# An antibody Fv against a Bacillus family 2 glycosyl transferase

## The starting design and how it sits

The starting design is an antibody Fv, with a heavy and a light chain, set against a Bacillus family 2 glycosyl transferase, possibly just one domain of it.

Target: MDIKKTITSLENLSQESLAFGEKFILIVEHKQINFEFFLNLKSTSDALLVLGSGAIDPKKHSLPVFHRHSWADEIACSSIFYNDPTLYLGNINIGWGQGDEEHFYLETISNIVIKIADILKIKPEKTTFYGSSAGGYTSLFLSGLFKGSTALVNNPQTIVYNYYQSHVLKMFEVSYKKKGLEDFPQHLRYRMNIPELYKKINYIPNIIYYQI

Starting design: VH: DVQLQESGPSLVKPSQTLSLTCSVTGDSITNHFWSWIRKFPGNRLEYMGYVFNKGILVYNPSLKSRISITRDTSKNQYYLDLNSVTTEDTATYYCANVFKGYWGQGTLVTVSA VL: DIVLTQSPATLSVTPGNSVSLSCRASQSDTNYLHWYQQKSHESPRLLIKAVSTLASGIPSRFSGSGSGTDFTLSINSVETEDFGMYFCQQQEFIRLTFGGGTKLEIK

The two are predicted to dock like this:
């Protein structure tokens, strides 16, 4: 793919890292982990759409995965598609942004998106996080951390450890080196549980919820 | 009951801008998705675009340089402007909330010299 | 891009008989496929949402089924008010796609 790539760190992320009017991949390094984004930024809009991915199909896709990035031309505002670097940690198809016990990747993704929105001068009230399934989960999480924003979700998981156990147990092994929820620290359960996150932060974002 | 009603001219000359209004009652246009859809002679349906939550706009790529969707939340109305029309833009134009299955009655717009 | 192909383009049927209308998606993307009916001089009317869920007020003679790329609308014992156009429509957040339609007409 002949798409422009820009490489920076979270500390060095600035307006010079961003381009308008063209699609590009932004790679933001933090704690030796590469956080990969597909960006289509538009200087004429004050709105932002941030899109997460569901489960990957390893027969169809190689990492990084930006589900629905082919939609970029249909979106009239700026758009950001993010990959889940958890998928690099092992042989898993769904990572829910977990990372590992010492580095919660979804929190880093949040910090990067918030910093980009600030550079773009886009207010949280003009930002929408979209996704389905696992991307719905991460959208609910990210919208909670970007106070004032909206989550638009389709059939999301809301409590990760209630999902199909074959996927859940693989994630616990890859991300946390644990057998499952029973040996997982209780104070970290908010990483996998949207109601617990919202209680912890004492805030519920605006949520537009579709379920079949 | 939610009702949608299209209004605007039935005849537009080539190269002009087609402008339509959708008036919505029974629900707020600040909620959900509000779209413009057209039906060509021969019964082909084409989504044109929609506006949703906080003013985020999505346009059909085939129309992207010609289409503009706007809204006035105080009047609970949203609008379609289609620039530089040709006779191939002759169609019945609907406003709709596709997610809930609400449609206006449709308005036929003919593009002719 | 998802393309929805409906077949047949026209289906002639005697009232009282049962029919099936086909919609094929170019890729297996979602279970979020809808069916609409449009009679002459009327707006589209939602019949089936999400592949198989009957919309409010729609008679039980209508049903939907399918998965993957192949979807079917079935009408058991067609009535005279059922004649008109039938469209499948796929909805995936920002992408809305309509099939080309099937005309159901009296034989």
């Amino acid at each position: 793919m002949d798409i422009k790539k820009t490489i920076t760190s979270l500390e060095n992320l600035s307006q010079e890292s961003l381009a308008f009017g063209e699609k590009f991949i932004l790679i933001v390094e933090h704690k030796q982990i590469n956080f990969e984004f597909f960006l289509n930024l538009k200087s004429t809009s004050d709105a932002l759409l941030v899109l997460g991915s569901g489960a990957i199909d390893p027969k169809k896709h190689s990492l990084p995965v930006f589900h629905r990035h082919s939609w970029a031309d249909e979106i009239a505002c700026s758009s950001i598609f993010y990959n889940d670097p958890t998928l690099y940690l092992g042989n898993i198809n769904i990572g829910w942004g977990q990372g590992d016990e010492e580095h919660f990747y979804l929190e880093t993704i949040s910090n990067i998106v918030i910093k980009i929105a600030d550079i773009l001068k886009i207010k949280p009230e003009k930002t929408t996080f979209y996704g389905s399934s696992a991307g719905g989960y991460t959208s609910l999480f990210l919208s909670g951390l970007f106070k004032g924003s909206t989550a638009l979700v389709n059939n999301p998981q809301t409590i990760v450890y209630n999902y199909y156990q074959s996927h859940v147990l693989k994630m616990f092994e890859v991300s946390y080196k644990k057998k499952g929820l029973e040996d997982f620290p209780q104070h970290l359960r908010y990483r996998m549980n949207i109601p617990e996150l919202y209680k912890k932060i004492n805030y519920i974002p605006n949520i537009i919820y579709y379920q079949i | 009951d939610v009702q949608l009603q299209e209004s605007g001219p039935s005849l537009v000359k080539p190269s002009q801008t087609l402008s339509l209004t959708c008036s919505v009652t029974g629900d707020s246009i600040t909620n959900h998705f509000w779209s413009w859809i057209r039906k060509f002679p021969g019964n082909r349906l084409e989504y044109m675009g929609y506006v949703f939550n906080k003013g985020i706009l999505v346009y059909n790529p085939s129309l992207k340089s010609r289409i503009s969707i706007t809204r006035d939340t105080s009047k609970n109305q949203y609008y379609l402007d289609l620039n530089s029309v040709t006779t191939e833009d002759t169609a019945t134009y609907y406003c709709a909330n596709v997610f809930k299955g609400y449609w206006g009655q449709g308005t036929l717009v003919t593009v002719s010299a | 891009d998802i393309v929805l192909t409906q077949s047949p383009a026209t289906l002639s049927v005697t009232p009282g008989n049962s029919v099936s209308l086909s919609c094929r998606a170019s890729q297996s993307d979602t279970n979020y496929l809808h069916w609409y009916q449009q009679k002459s001089h009327e707006s589209p009317r939602l019949l089936i949402k999400a592949v198989s869920t009957l919309a409010s007020g729609i008679p039980s003679r209508f049903s939907g089924s399918g998965s993957g790329t192949d979807f079917t609308l079935s009408i058991n014992s067609v009535e005279t008010e059922d004649f008109g156009m039938y469209f499948c429509q796929q909805q995936e957040f920002i992408r809305l796609t309509f099939g080309g339609g099937t005309k159901l007409e009296i034989k």

Residues are numbered sequentially along each chain, and binder residues are marked heavy or light. Every structure and binding effect here is a computed prediction, not a measurement.

Light CDR-L3 covers target W71, with light R95 forming a salt bridge to target E74 and light F93 reaching target L49, Y130 and L152. Heavy CDR-H2 makes backbone hydrogen bonds with target E74 and A76, while heavy F33 and F99 rest against target Y210. Each round modifies the incumbent, the best design so far.

## Light CDR-L3 and its heavy-chain partners

Q: In round 1, is the binder predicted to be worse than the incumbent after light R95T?

A: Yes, it is predicted to bind worse. The arginine lies against target W71 and pairs with E74. Threonine is short and uncharged, so losing that salt bridge is a likely cause, though the variant has no reliable pose to inspect.

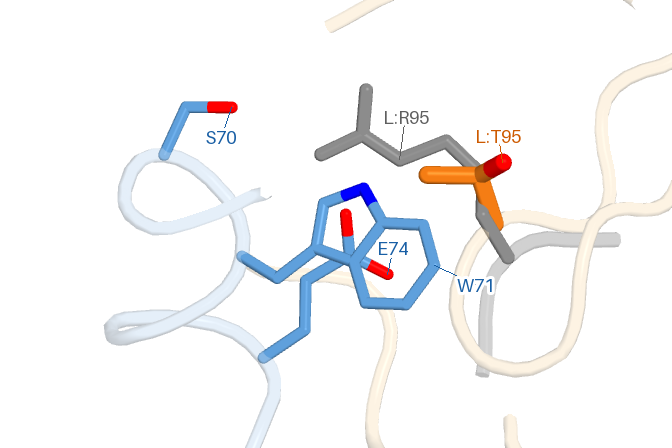
Light R95T near target S70, W71 and E74, with the old side chain gray, the new one orange and target residues blue. Only one of the repeated predictions is pictured each time, with dashes for its possible hydrogen bonds; the discussion ignores those that don't recur across predictions.

Q: If round 2's heavy F33Y, light F93P and light I94L were the only differences, would predicted binding stay the same?

A: No, it would decrease. Heavy F33 contacts target L152 and Y210, light F93 fills a hydrophobic patch, and light I94 touches target W71 and I75. Losing the light F93 ring could be costly, but the placement is uncertain and no replacement can be singled out.

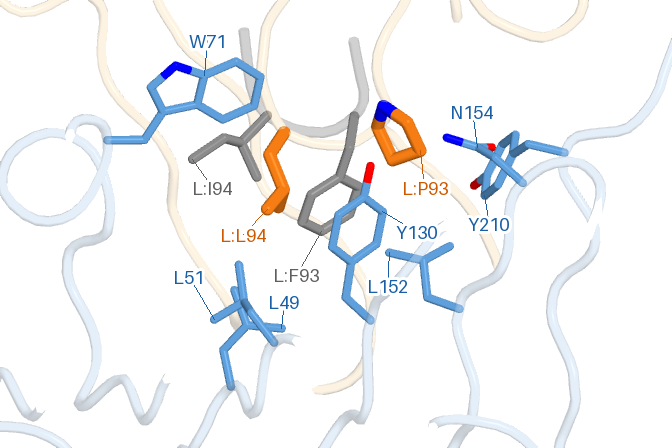
Light F93P and I94L with target L49, W71, Y130 and L152.

Q: Does round 3's variant, heavy I56L with light E92Q and R95Q, outperform the incumbent in predicted binding?

A: No, it underperforms by a wide margin and finds no dependable pose. Heavy I56 sits against target C77 and T128, and light E92 against target W71. Glutamine at light 95 cannot keep the salt bridge, which may explain part of the loss.

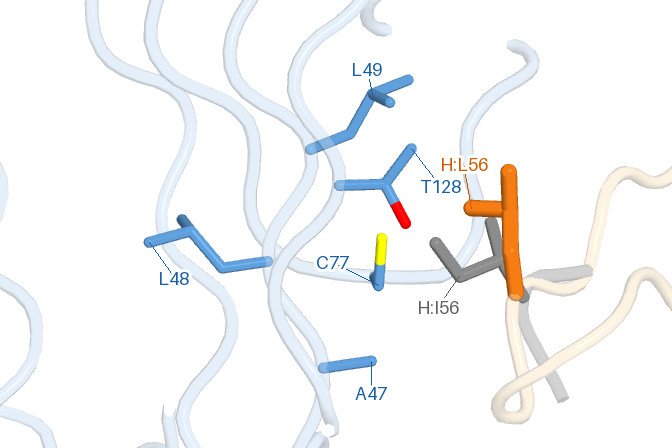
Heavy I56L beside target A47, L49, C77 and T128.

## Heavy CDR-H1 and light position 91

Q: Would round 4's heavy I29V, heavy N31R and light Q91H likely compromise the modelled hold on the target?

A: Unlikely; it probably stays the same. None of these positions keeps a steady target contact before or after. Target I208 merely trades heavy N53 for heavy F52 as its neighbour.

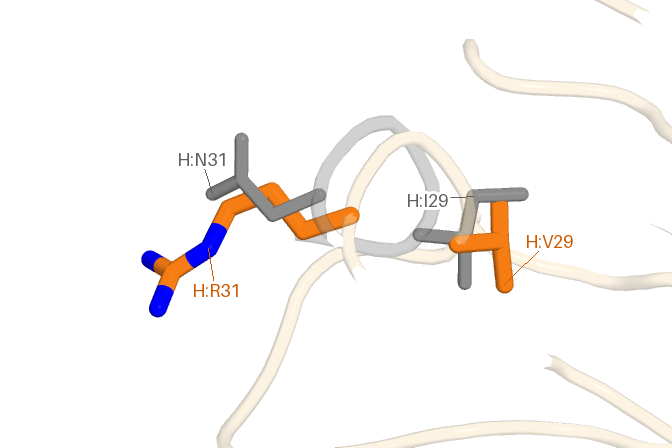
Heavy N31R and I29V, with no target residue close enough to draw.

Q: In round 5, is the binder expected to be worse after light Q91H alone?

A: No, it is expected to bind about the same. Glutamine has no steady contact here, and histidine only grazes target I212, apparently too lightly to matter.

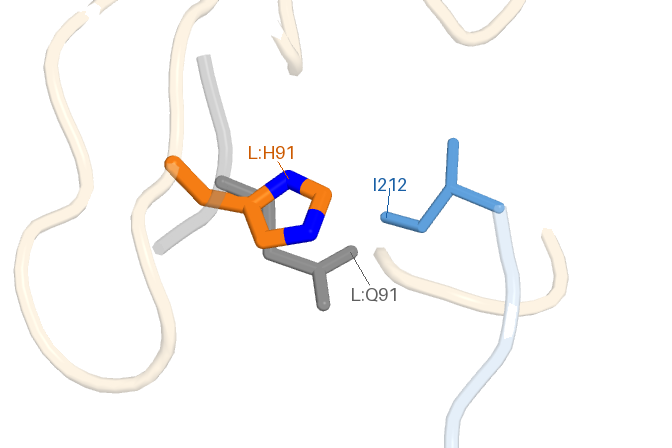
Light Q91H near target I212.

## Around target W71 and E74

Q: If round 6's light R95K were the only difference, would computed binding remain the same?

A: Yes, roughly. Lysine keeps both the packing against target W71 and E74 and the salt bridge. Set beside threonine, this suggests that a long, positive side chain is what counts. The incumbent retains arginine.

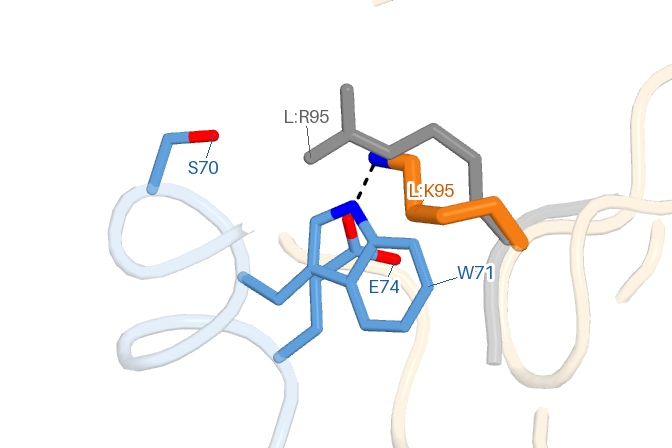
Light R95K with target S70, W71 and E74.

Q: Does round 7's heavy V58Y variant outperform the incumbent in the prediction?

A: No, it underperforms. Valine fits against target E74, already surrounded by heavy Y47, Y59 and P61. A tyrosine ring may be too bulky there, although no trustworthy pose confirms this.

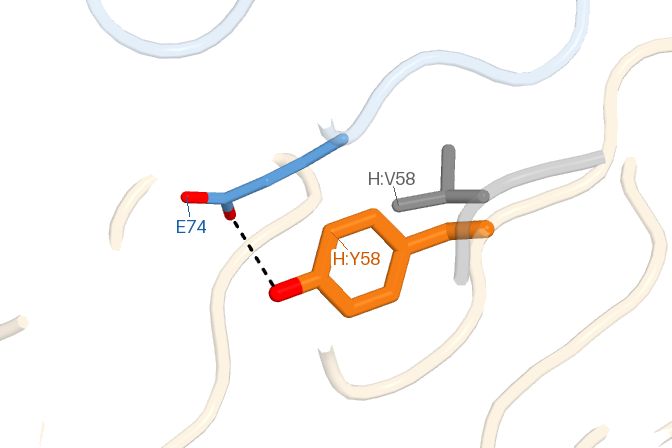
Heavy V58Y next to target E74.

Q: Would round 8's heavy F99L, light Y32F and light R95K likely compromise the predicted hold?

A: Yes, likely, and the pose becomes uncertain. Heavy F99 leans on target Y210, and light Y32 on target I212. Since the lysine is tolerated alone, suspicion falls on the lost ring at heavy 99, the lost hydroxyl at light 32, or the combination.

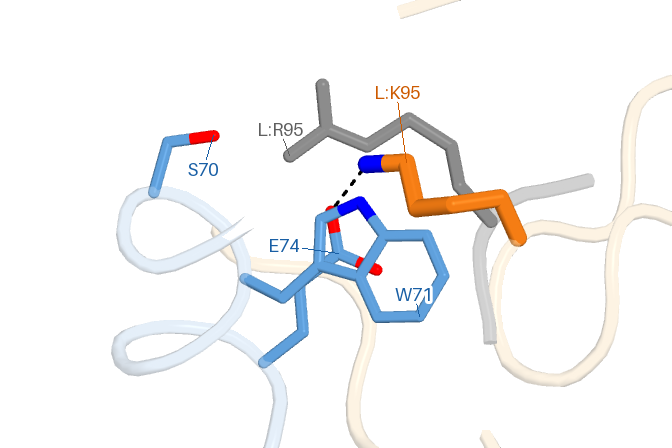
Light R95K beside target S70, W71 and E74.

Q: In round 9, is the binder predicted to be worse after light I94P?

A: No, it is predicted to bind far better, and it becomes the incumbent. Proline touches target W71 and I75 just as isoleucine does. The gains lie elsewhere: light F93 makes a backbone hydrogen bond to target R68, light Q91 meets target Y210, and light K49 meets target I212. Proline restricts the backbone, so it plausibly holds CDR-L3 in a shape that seats the light chain better.

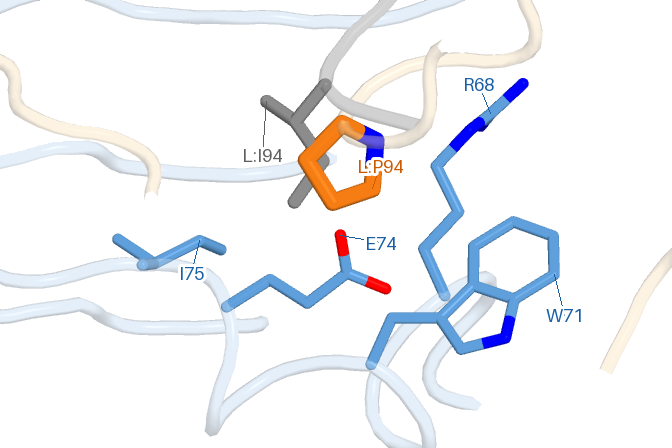
Light I94P among target R68, W71, E74 and I75.

## Facing target Y210 to I212

Q: If round 10's heavy Y50G, heavy V98N and light R95V were the only differences, would predicted binding stay the same?

A: No, it would fall sharply, with no convincing pose. Heavy Y50 and V98 only brush target Y210 and I212, respectively, but may support the binder's loops. Valine at light 95 also removes the charge paired with target E74. Their shares of the loss cannot be separated.

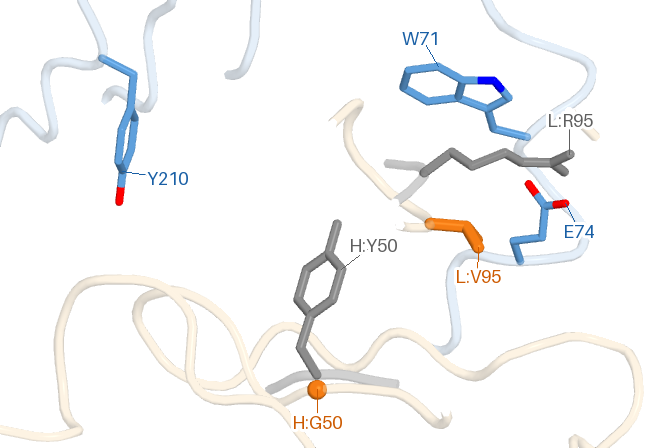
Light R95V and heavy Y50G with target W71, E74 and Y210.

Q: In round 11, does light Q91H outperform the proline-bearing incumbent in modelled binding?

A: No, they perform alike. Glutamine now rests on target Y210, and histidine keeps that contact while adding I212. An extra contact need not bring a gain, and glutamine stays.

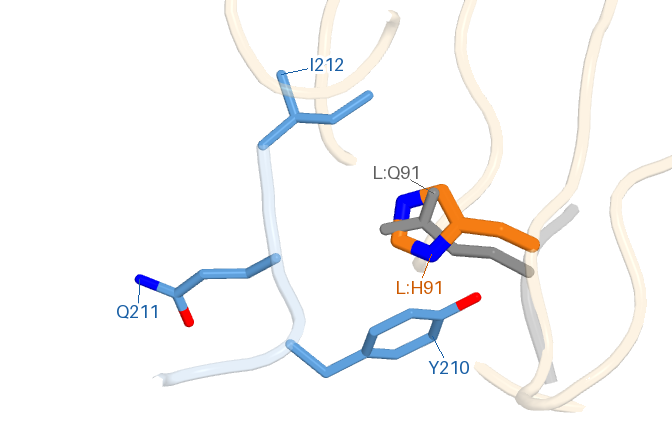
Light Q91H beside target Y210, Q211 and I212.

Q: Would round 12's heavy Y50Q, light H34R and light E92L likely compromise the computed hold?

A: Yes, likely. In the incumbent, light E92 forms a salt bridge with target R68; leucine gives this up and keeps only the W71 contact. Light 34 and light K49 both lose target I212, and heavy 50 loses its faint touch on target Y210. Any of these could contribute.

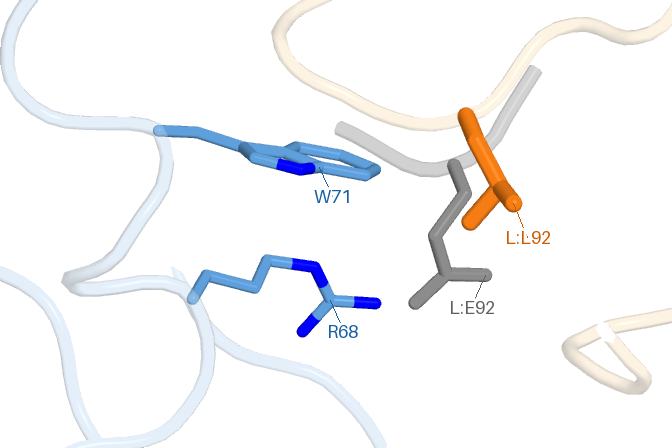
Light E92L near target R68 and W71.

Q: In round 13, is the binder expected to be worse after heavy Y59S, heavy F99L and light Q91E?

A: Yes, it is expected to bind far worse, and its placement is unresolved. Heavy Y59 packs against target A76 and bonds to the E74 backbone, heavy F99 contacts target Y210 and Q211, and light Q91 contacts target Y210. Removing two rings while adding a charge may disturb both sides of the site.

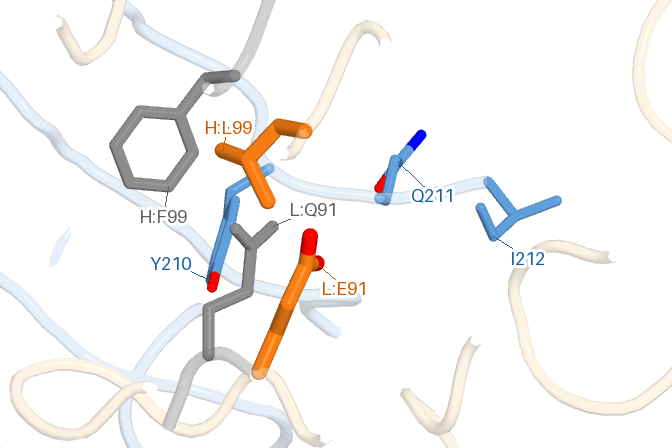
Heavy F99L and light Q91E with target Y210, Q211 and I212.

## Heavy CDR-H2 and the target's strands

Q: If round 14's heavy F33A, heavy I56Y and light F93Y were the only differences, would predicted binding stay the same?

A: No, it would drop steeply, leaving no reliable pose. Heavy F33 and light F93 share target L152 and Y210, while heavy I56 nestles against target A47, L49, C77 and T128. A cavity, extra bulk or a buried hydroxyl could each spoil this largely hydrophobic fit.

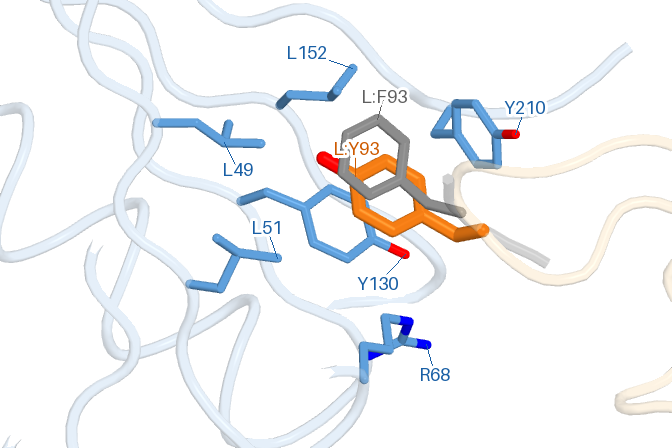
Light F93Y, laid onto the earlier design's pose, with target L49, L51, Y130, L152 and Y210.

Q: Does round 15's variant, heavy F52T, L57V and Y59M, outperform the incumbent in predicted binding?

A: No, it underperforms greatly and cannot be placed with confidence. Heavy F52 lies on target T128, while heavy L57 and Y59 pair backbone to backbone with target A76 and E74. Those bonds need no particular side chain, so lost aromatic packing or an altered loop shape may be responsible.

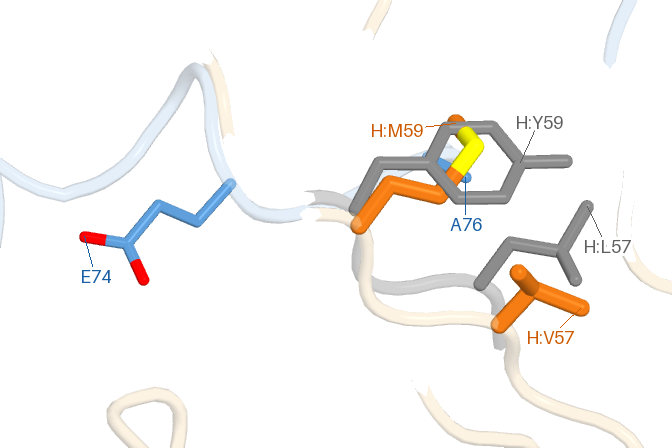
Heavy L57V and Y59M beside target E74 and A76.

Q: Would round 16's heavy K54F, heavy V58I and light Y32N likely compromise the predicted hold?

A: Unlikely; it would probably tighten, and this variant becomes the incumbent. Heavy 54 goes from skimming target A47, E125 and K126 to making a backbone hydrogen bond with K126. Heavy I58 keeps target E74 and adds I75, which light P94 releases. Light N32 gives up the tyrosine's packing on target N154 and hydrogen bond to N155, keeping only glancing contacts. The heavy-chain gains may outweigh that loss, but none of the three is tested alone.

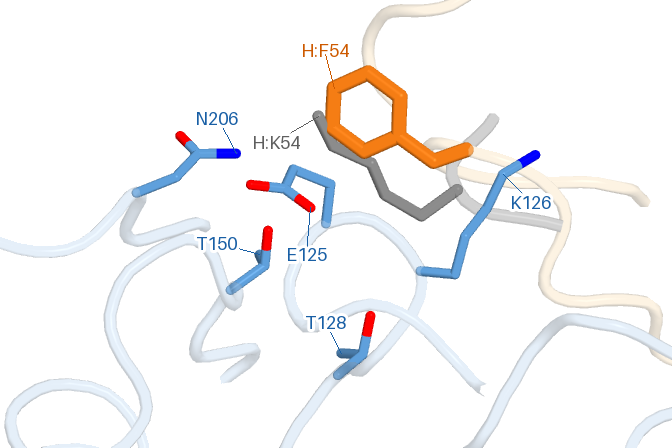
Heavy K54F near target E125, K126, T128 and T150.

## What this target wants

The best design carries light I94P and Y32N with heavy K54F and V58I. It is predicted to bind far better than the start, with moderate confidence in its interface.

Final design: VH: DVQLQESGPSLVKPSQTLSLTCSVTGDSITNHFWSWIRKFPGNRLEYMGYVFNFGILIYNPSLKSRISITRDTSKNQYYLDLNSVTTEDTATYYCANVFKGYWGQGTLVTVSA VL: DIVLTQSPATLSVTPGNSVSLSCRASQSDTNNLHWYQQKSHESPRLLIKAVSTLASGIPSRFSGSGSGTDFTLSINSVETEDFGMYFCQQQEFPRLTFGGGTKLEIK

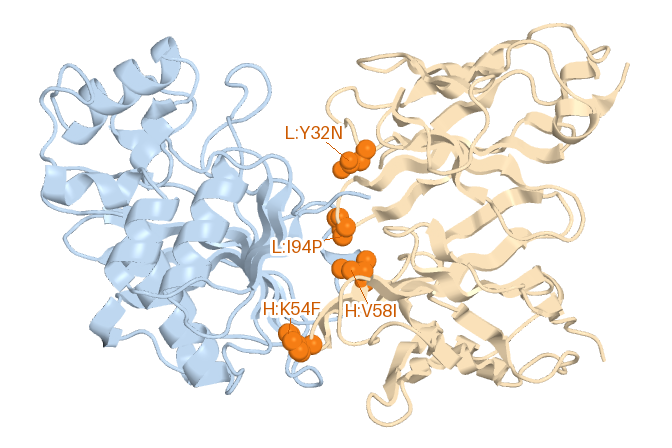
The final complex, with the target pale blue, the binder pale orange and side chains that differ from the start as orange spheres.

The predictions favor proline at light 94, the clearest single gain, and arginine or lysine at light 95 to pair with target E74. They favor retaining light E92 opposite target R68, and the hydrophobic set of light F93 and heavy F33, F52, I56 and F99 across target L49, T128, L152 and Y210, though these are tested only in groups. Heavy L57 and Y59 supply the backbone pairing with target A76 and E74.

Heavy 58 appears to suit a branched aliphatic residue, and light 91 accepts glutamine or histidine. Heavy F54 and light N32 are supported only together with heavy I58. The predictions argue against an uncharged light 95, tyrosine at heavy 58, and combinations that strip aromatic rings from the centre of the interface.